An arginine on a helix, with a lysine and two tyrosines close by in the sequence, is the landmark of this site on the HMG box domain-containing protein from *Diversispora epigaea*. HMG boxes are small helical domains, many of which bind DNA.

Target sequence (possibly one domain of the full protein): MNSFDTLLANINRNNIHPPPEIEEVLNFFNSKKPMRDYNRCHTYKIFRYSVAKECKRIGEFNAILIGRTTNHLWNTSTSQEKAEYFNLAQRLYKKNKIYPTRRSSERKSITTVI

The arginine is R48, and its neighbors are Y44, K45 and Y49. The rest of the site mixes positive charge (K32, K33, K56) with greasy or aromatic residues (F28, P34, A52, F61, A63, I64, I66). The binder is a nanobody, which meets its target mainly through three loops, CDR1, CDR2 and CDR3. Its residues are numbered straight along the chain, not by an antibody scheme.

Starting nanobody: QVKLEESGGGLVQAGGSLRLSCAASGSTDIIDDMGWFRQAPGKEREFVADIDLVDGSTYYADSVKGRFTIYRDNYKNTVYLQMNSLKPEDTAVYYCNAFVLIEGRDYWGQGTQVTVSS

Here is the predicted structure of the unmutated complex.
């Protein structure tokens, strides 16, 4: 049994679906780095975060293997499960528009004065 | 841990081109994204470009779209930034970045100077 099949066999889907709470995702992606990249919070990246967290619990840290596993798990997710991640991504986008840049930003004309 | 080494910076006239390289070493199996930030004197470090090493997606700051292209070596942990139509406003120290999603951590290179003269 290869590393991919072993990893898949140990994954608990209940740790991936439903999506994490919005505050968990915000804290993870925005902590300790310049706020710059809405693109890192899009639907697939949030899903990959959930898969990576489960893989870390199992003891797997290889990004390529986690990425392959993420692709497989996404492709076998139901439309409802995918929609829940899409909903979370949309809420994250709206929240970022309401709470502007903290320390740095991709935005070109507006800088938070601190 | 992850170590990043940039190269390819230099002095170039406005309208010219440069290609930056960033080689990753160490625990490269855990890297999700690689990219470039830049910092001009007296300014904050700003995002330039990013490539997702897992799915190949690319992302650009509005100020460089259409002029800069980020791409990777298919078989190595090296990322390139092709910078065309350079402007004096592009003058900065360019830093390579690697993001490790499972750690929630960014790794940084020491930077390479790009100077665009008018």
């Amino acid at each position: 049994m290869n590393s991919f099949d072993t990893l898949l066999a140990n994954i608990n889907r209940n740790n991936i679906h439903p999506p994490p709470e919005i505050e968990e995702v915000l804290n993870f992606f925005n902590s300790k780095k310049p706020m710059r990249d809405y693109n890192r919070c899009h639907t697939y990246k949030i899903f990959r975060y959930s898969v990576a967290k489960e893989c870390k619990r199992i003891g797997e840290f290889n990004a390529i293997l986690i990425g392959r596993t993420t692709n497989h798990l996404w492709n076998t997710s139901t439309s409802q499960e995918k929609a829940e991640y899409f909903n979370l991504a949309q809420r994250l986008y709206k929240k970022n528009k309401i709470y502007p840049t903290r320390r740095s930003s991709e935005r070109k004309s507006i800088t938070t004065v601190i | 841990q992850v170590k990043l080494e940039e190269s390819g910076g230099g002095l170039v006239q406005a309208g010219g081109s440069l290609r930056l390289s960033c080689a990753a070493s160490g625990s490269t199996d855990i890297i999700d994204d690689m990219g470039w930030f830049r910092q001009a004197p007296g300014k904050e470090r700003e995002f330039v470009a990013d490539i997702d090493l897992v799915d190949g997606s690319t992302y650009y700051a509005d100020s460089v779209k259409g002029r800069f292209t980020i791409y990777r070596d298919n078989y190595k942990n090296t990322v390139y930034l092709q910078m065309n139509s350079l402007k004096p406003e592009d003058t900065a120290v360019y830093y390579c970045n690697a993001f490790v999603l499972i750690e929630g951590r960014d790794y940084w290179g020491q930077g390479t100077q790009v100077t665009v003269s008018s």

Structures and outcomes alike are computed, with each design judged at its modelled interface; nothing here is measured. Each mutant is compared with the template, meaning the best design so far.

The first mutant is D32V, in CDR1. D32V vs. the template, predicted binding: advantage to the template. The starting design's pose is too uncertain to show what D32 touches, and the mutant's is no clearer. The mutation swaps a charged side chain for a greasy one, which may suit a site this rich in lysine and arginine poorly. D32 stays.

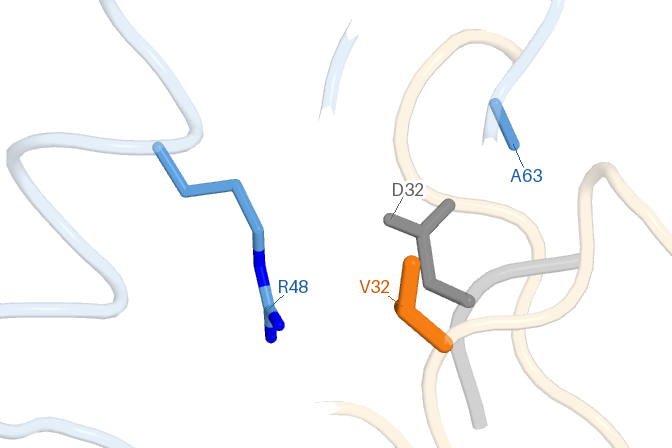
Close-up of D32V near target residues R48 and A63, with the old side chain in gray, the new one in orange and the target in blue. Here and below, any dashes link polar atoms that lie close in one sampled model; the discussion ignores those that don't recur across predictions.

The next mutant is I102N, in CDR3. Its predicted affinity for the target falls relative to the template. Again neither pose is firm enough to list contacts. Isoleucine is greasy and asparagine is polar, so the likeliest loss is of hydrophobic contact. The template keeps I102.

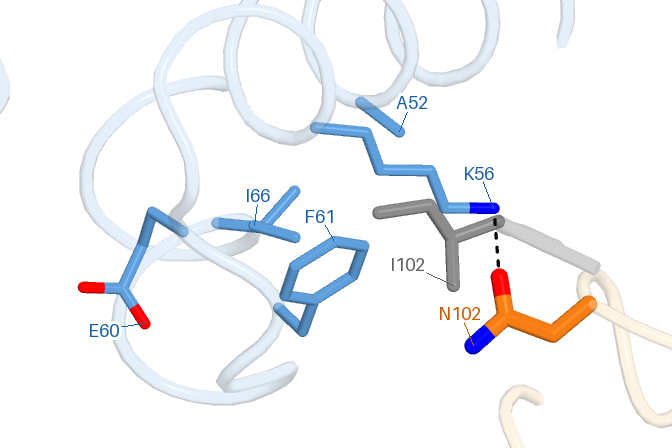
I102N, drawn with target residues A52, K56, E60, F61 and I66.

D33N returns to CDR1, one residue along from D32. The model scores it worse than the template. Asparagine is nearly the same size as aspartate but carries no charge, so the probable cost is a negative charge that could have answered the target's basic residues. No trustworthy pose is available to confirm a partner, and D33 is retained.

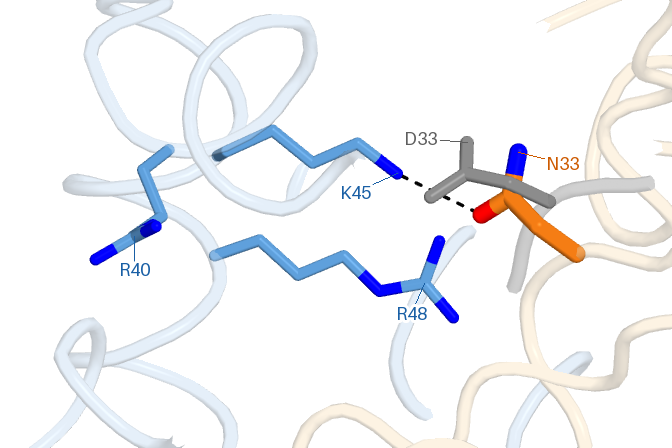
D33N, drawn with target residues R40, K45 and R48.

I30S is also in CDR1. Predicted binding to the target after I30S is reduced, tentatively. Serine is smaller and more polar than isoleucine, so the mutant probably gives up greasy surface. What I30 touches can't be read from either model. The mutation is dropped.

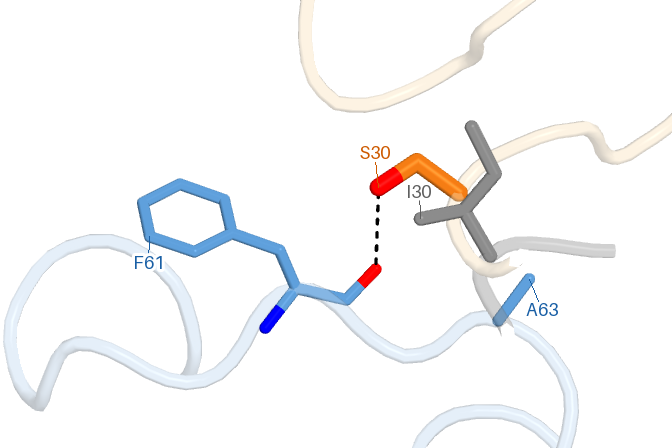
I30S, drawn with target residues F61 and A63.

The double mutant F99N, I102N changes two greasy CDR3 residues to asparagine. For this binder, the pair is predicted to hinder binding. I102N alone is already predicted to be worse, so the share of F99N can't be separated. The result fits the idea that this loop needs hydrophobic side chains, though the poses are too vague to show where they would sit. Neither mutation is kept.

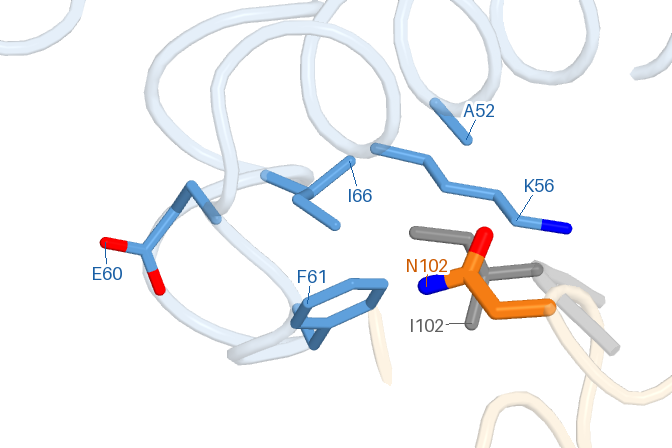
The I102N half of the double mutant, drawn with target residues A52, K56, E60, F61 and I66.

D33N, D52A removes one acid from CDR1 and another from CDR2. Carrying both, the binder is expected to bind worse than the template. Two negative charges disappear opposite a basic site, which is a plausible reason. D33N is already unfavorable by itself, so the pair says little about D52A specifically, and no reliable contacts help. Both aspartates stay.

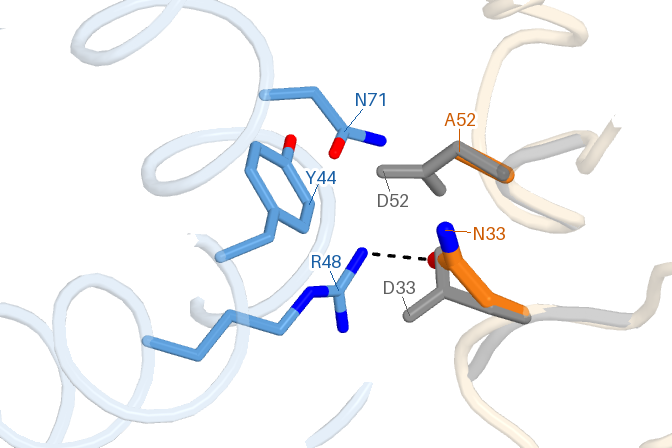
D33N, D52A, with the old binder laid onto the new pose, near target residues Y44, R48 and N71.

D106E sits near the end of CDR3. D106E vs. the template, predicted binding: advantage to the template. The charge is the same and the side chain is one carbon longer, so the extra length is the natural suspect. Neither pose is dependable enough to show what it disturbs. D106 stays.

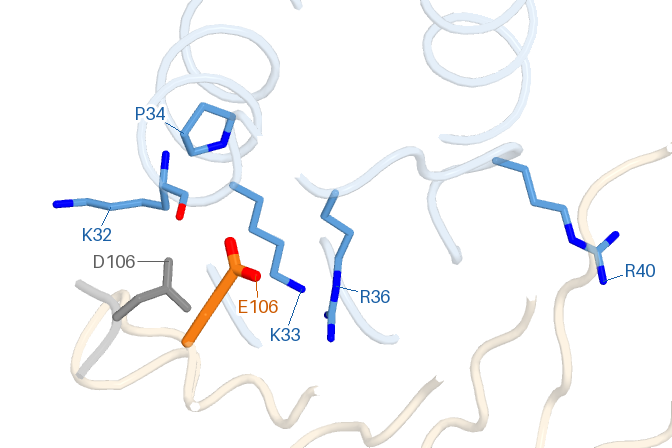
D106E, drawn with target residues K32, K33, P34, R36 and R40.

V54I, F99L combines a CDR2 mutation with a CDR3 one. Computed affinity falls relative to the template. V54I adds a little bulk, while F99L keeps the residue greasy but removes its aromatic ring. Losing the ring may matter, but the pair doesn't isolate either mutation, and the contacts remain unresolved. The template is unchanged.

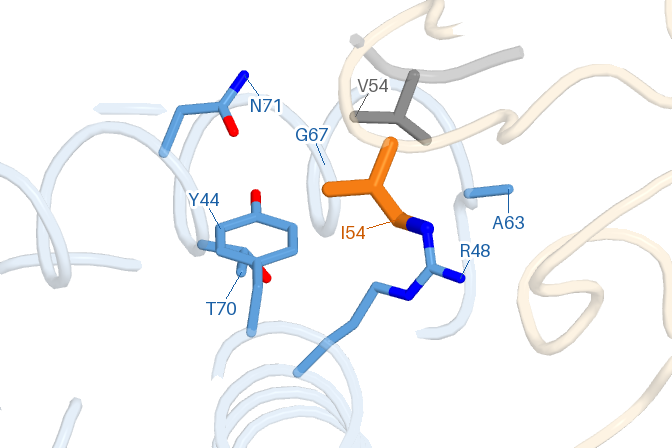
The V54I half of the double mutant, drawn with target residues Y44, R48, A63, G67, T70 and N71.

I102V makes the same CDR3 residue one carbon smaller while leaving it hydrophobic. The model ranks it better than the template. This pose can be read: V102 rests against the target's A52 and F61, and its backbone hydrogen-bonds to K56. I102 has no dependable pose for comparison, but a slightly slimmer greasy side chain may simply fit better here. V102 is carried forward.

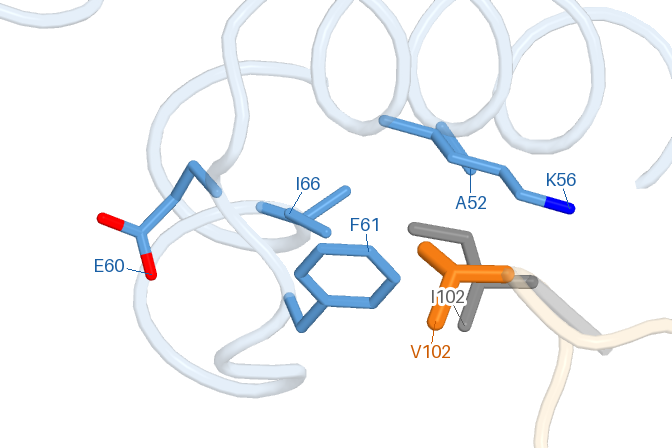
I102V, drawn with target residues A52, K56, E60, F61 and I66.

G104W puts the largest side chain where CDR3 has none. Predicted binding after G104W is reduced by a large margin. In the template, G104 makes only slight contact with the target's F28. In the mutant, the pose is no longer reliable. The probable reason is bulk: tryptophan needs space that glycine leaves free. G104 stays.

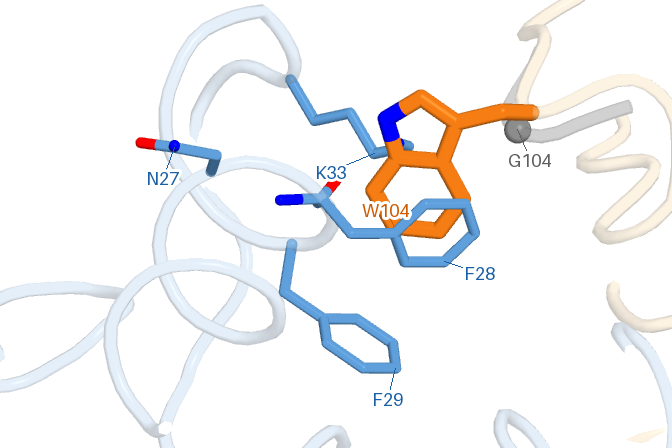
G104W, laid onto the earlier design's pose, near target residues N27, F28, F29 and K33.

D33E keeps the acid in CDR1 and lengthens it by one carbon. For this binder, D33E is predicted to help binding. In the template, D33 lies against the target's R40 and forms a salt bridge with K45. E33 forms salt bridges with both R36 and K45, and the whole pose shifts. The longer acid may be better able to serve two basic partners at once. E33 joins V102 in the template.

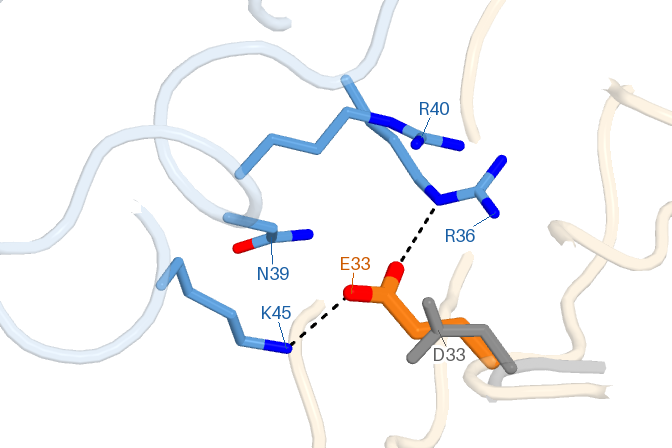
D33E, drawn with target residues R36, N39, R40 and K45.

D32S goes back to the first position tried, this time with a small polar residue. Carrying D32S, the binder is expected to bind better than the template. The local contacts don't explain it: D32 has a salt bridge with the target's R48, while S32 only grazes A63. The pose shifts as well. V102 now reaches K56 and I66 but leaves A52, while V54 loses R48 and Y59 loses N39. The gain may come from this rearrangement, but that is a guess. S32 is carried forward.

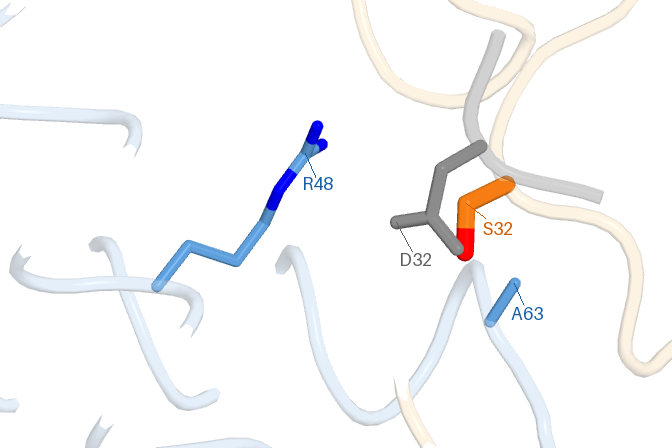
D32S, drawn with target residues R48 and A63.

N97S, L101F changes two CDR3 residues together. N97S, L101F vs. the template, predicted binding: large advantage to the template. N97 hydrogen-bonds to the target's R36, and S97 only brushes against it. L101 nestles among F28, R48, Y49 and A52; F101 meets F28, F29 and R48 instead, in a shifted pose. The lost hydrogen bond and the bulkier ring are both candidates, and the pair can't tell them apart. N97 and L101 remain.

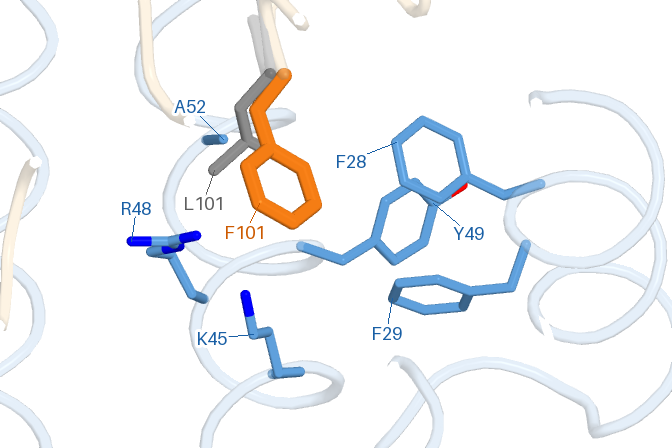
The L101F half of the double mutant, drawn with target residues F28, F29, K45, R48, Y49 and A52.

D29E, D106N lengthens an acid in CDR1 and neutralizes one in CDR3. Predicted affinity rises relative to the template. Residue 29 keeps its backbone-to-backbone hydrogen bond with the target's A63, and E29 adds contact with N62. At 106 the salt bridge with R36 disappears, leaving N106 with faint contact to K32 and K33. The pose shifts too. The new N62 contact may help, but the lost salt bridge points the other way, so the contacts don't fully account for the gain. Both mutations enter the template as a pair.

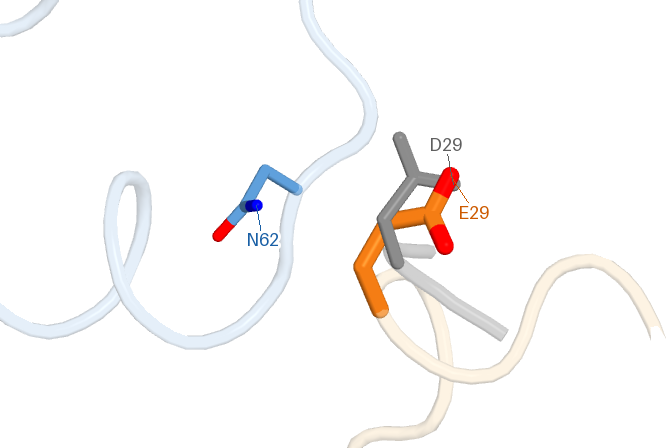
The D29E half of the double mutant, drawn with target residue N62.

D52L, V54R alters two CDR2 residues. The model puts this mutant far below the template. In the template, D52 forms a salt bridge with the target's R48, and V54 sits against A63. With both replaced, no trustworthy pose remains. The mutant trades an acid for a greasy residue and adds a positive charge to a basic site, so charge mismatch is a reasonable explanation for the pair, though not for either mutation alone. D52 and V54 stay.

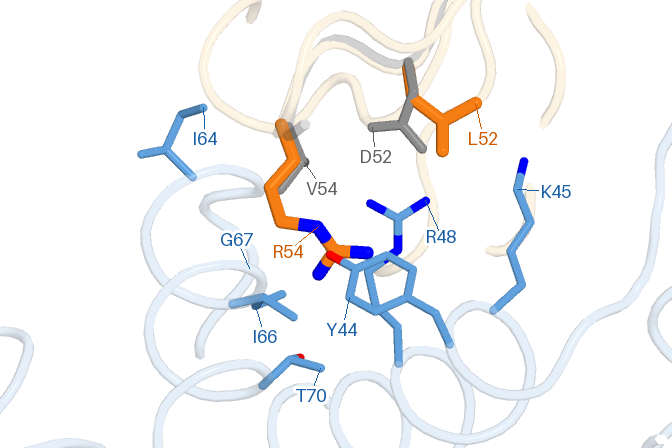
D52L, V54R, laid onto the earlier design's pose, near target residues Y44, K45, R48, I64, I66, G67 and T70.

E29S, D55F shortens the CDR1 residue at 29 and places an aromatic ring in CDR2. Predicted binding is level with the template, tentatively. S29 keeps the backbone hydrogen bond with the target's A63 but loses N62. D55 only skims Y44, whereas F55 covers Y44, R48, G67 and N71. In the shifted pose V54 also gains I64, but E33 loses its salt bridge with R48. Gains and losses may roughly cancel. The template stays as it was, with E29 and D55.

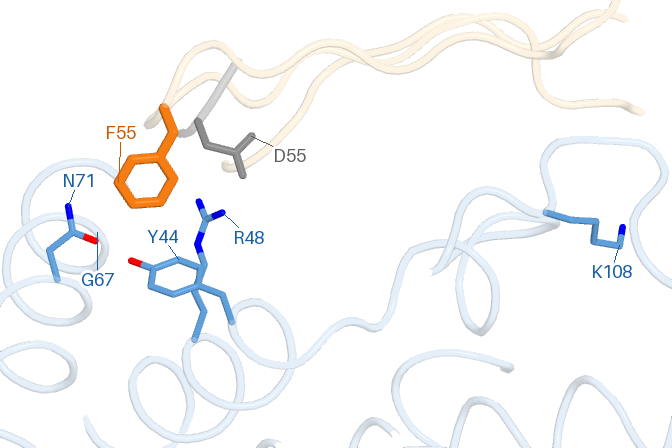
The D55F half of the double mutant, drawn with target residues Y44, R48, G67, N71 and K108.

The overall best is therefore the design carrying D29E, D32S, D33E, I102V and D106N. It is predicted to bind far better than the starting nanobody, through a confidently modelled interface.

Final nanobody: QVKLEESGGGLVQAGGSLRLSCAASGSTEIISEMGWFRQAPGKEREFVADIDLVDGSTYYADSVKGRFTIYRDNYKNTVYLQMNSLKPEDTAVYYCNAFVLVEGRNYWGQGTQVTVSS

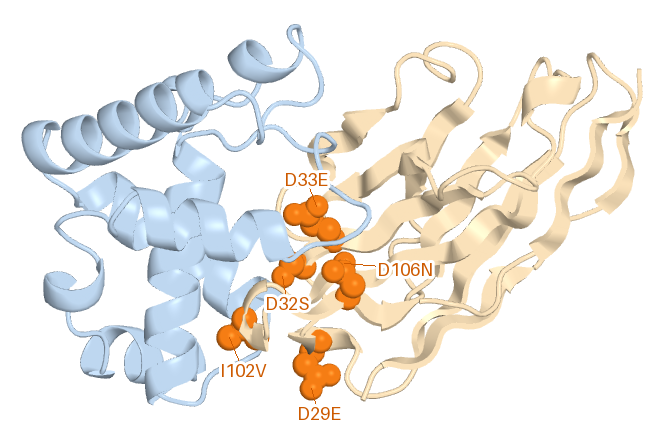
The whole final complex, with the target in pale blue, the binder in pale orange and the side chains that differ from the start as orange spheres.

For this target, the predictions favor a binder that offers acids to the basic residues and compact greasy side chains to the spaces between them. In CDR1, position 33 wants an acid, with glutamate ahead of aspartate and asparagine behind; in the final model E33 pairs with the target's K45 and R48. D52 in CDR2 also pairs with R48. Its replacements by alanine and leucine both do poorly, but always alongside another mutation.

More negative charge isn't always better. Serine is favored over aspartate at 32, while valine does poorly there in the original background. Asparagine at 106 belongs to a favorable pair, whereas the longer glutamate is unfavorable.

The greasy contacts come mostly from CDR3. Position 102 prefers valine to isoleucine and disfavors asparagine; V102 meets K56, F61 and I66. L101 sits among F28, R48, Y49 and A52, and F99 covers F28 and K32. Keeping both is sensible, although their replacements were tested only in pairs. I30 in CDR1 rests on F61, and serine there is unfavorable. V54 in CDR2 touches A63, and a modest hydrophobic residue looks suitable, again on paired evidence. Framework F37 adds contact with P34, and E103 with F61.

At 29, the backbone hydrogen bond to A63 survives every side chain modelled there, so the choice of side chain seems less critical. The main things to avoid are bulk at G104, polar replacements at I30 and I102, and loss of the acid at 33. Adding positive charge in CDR2 is also a poor bet, though that warning rests on one double mutant.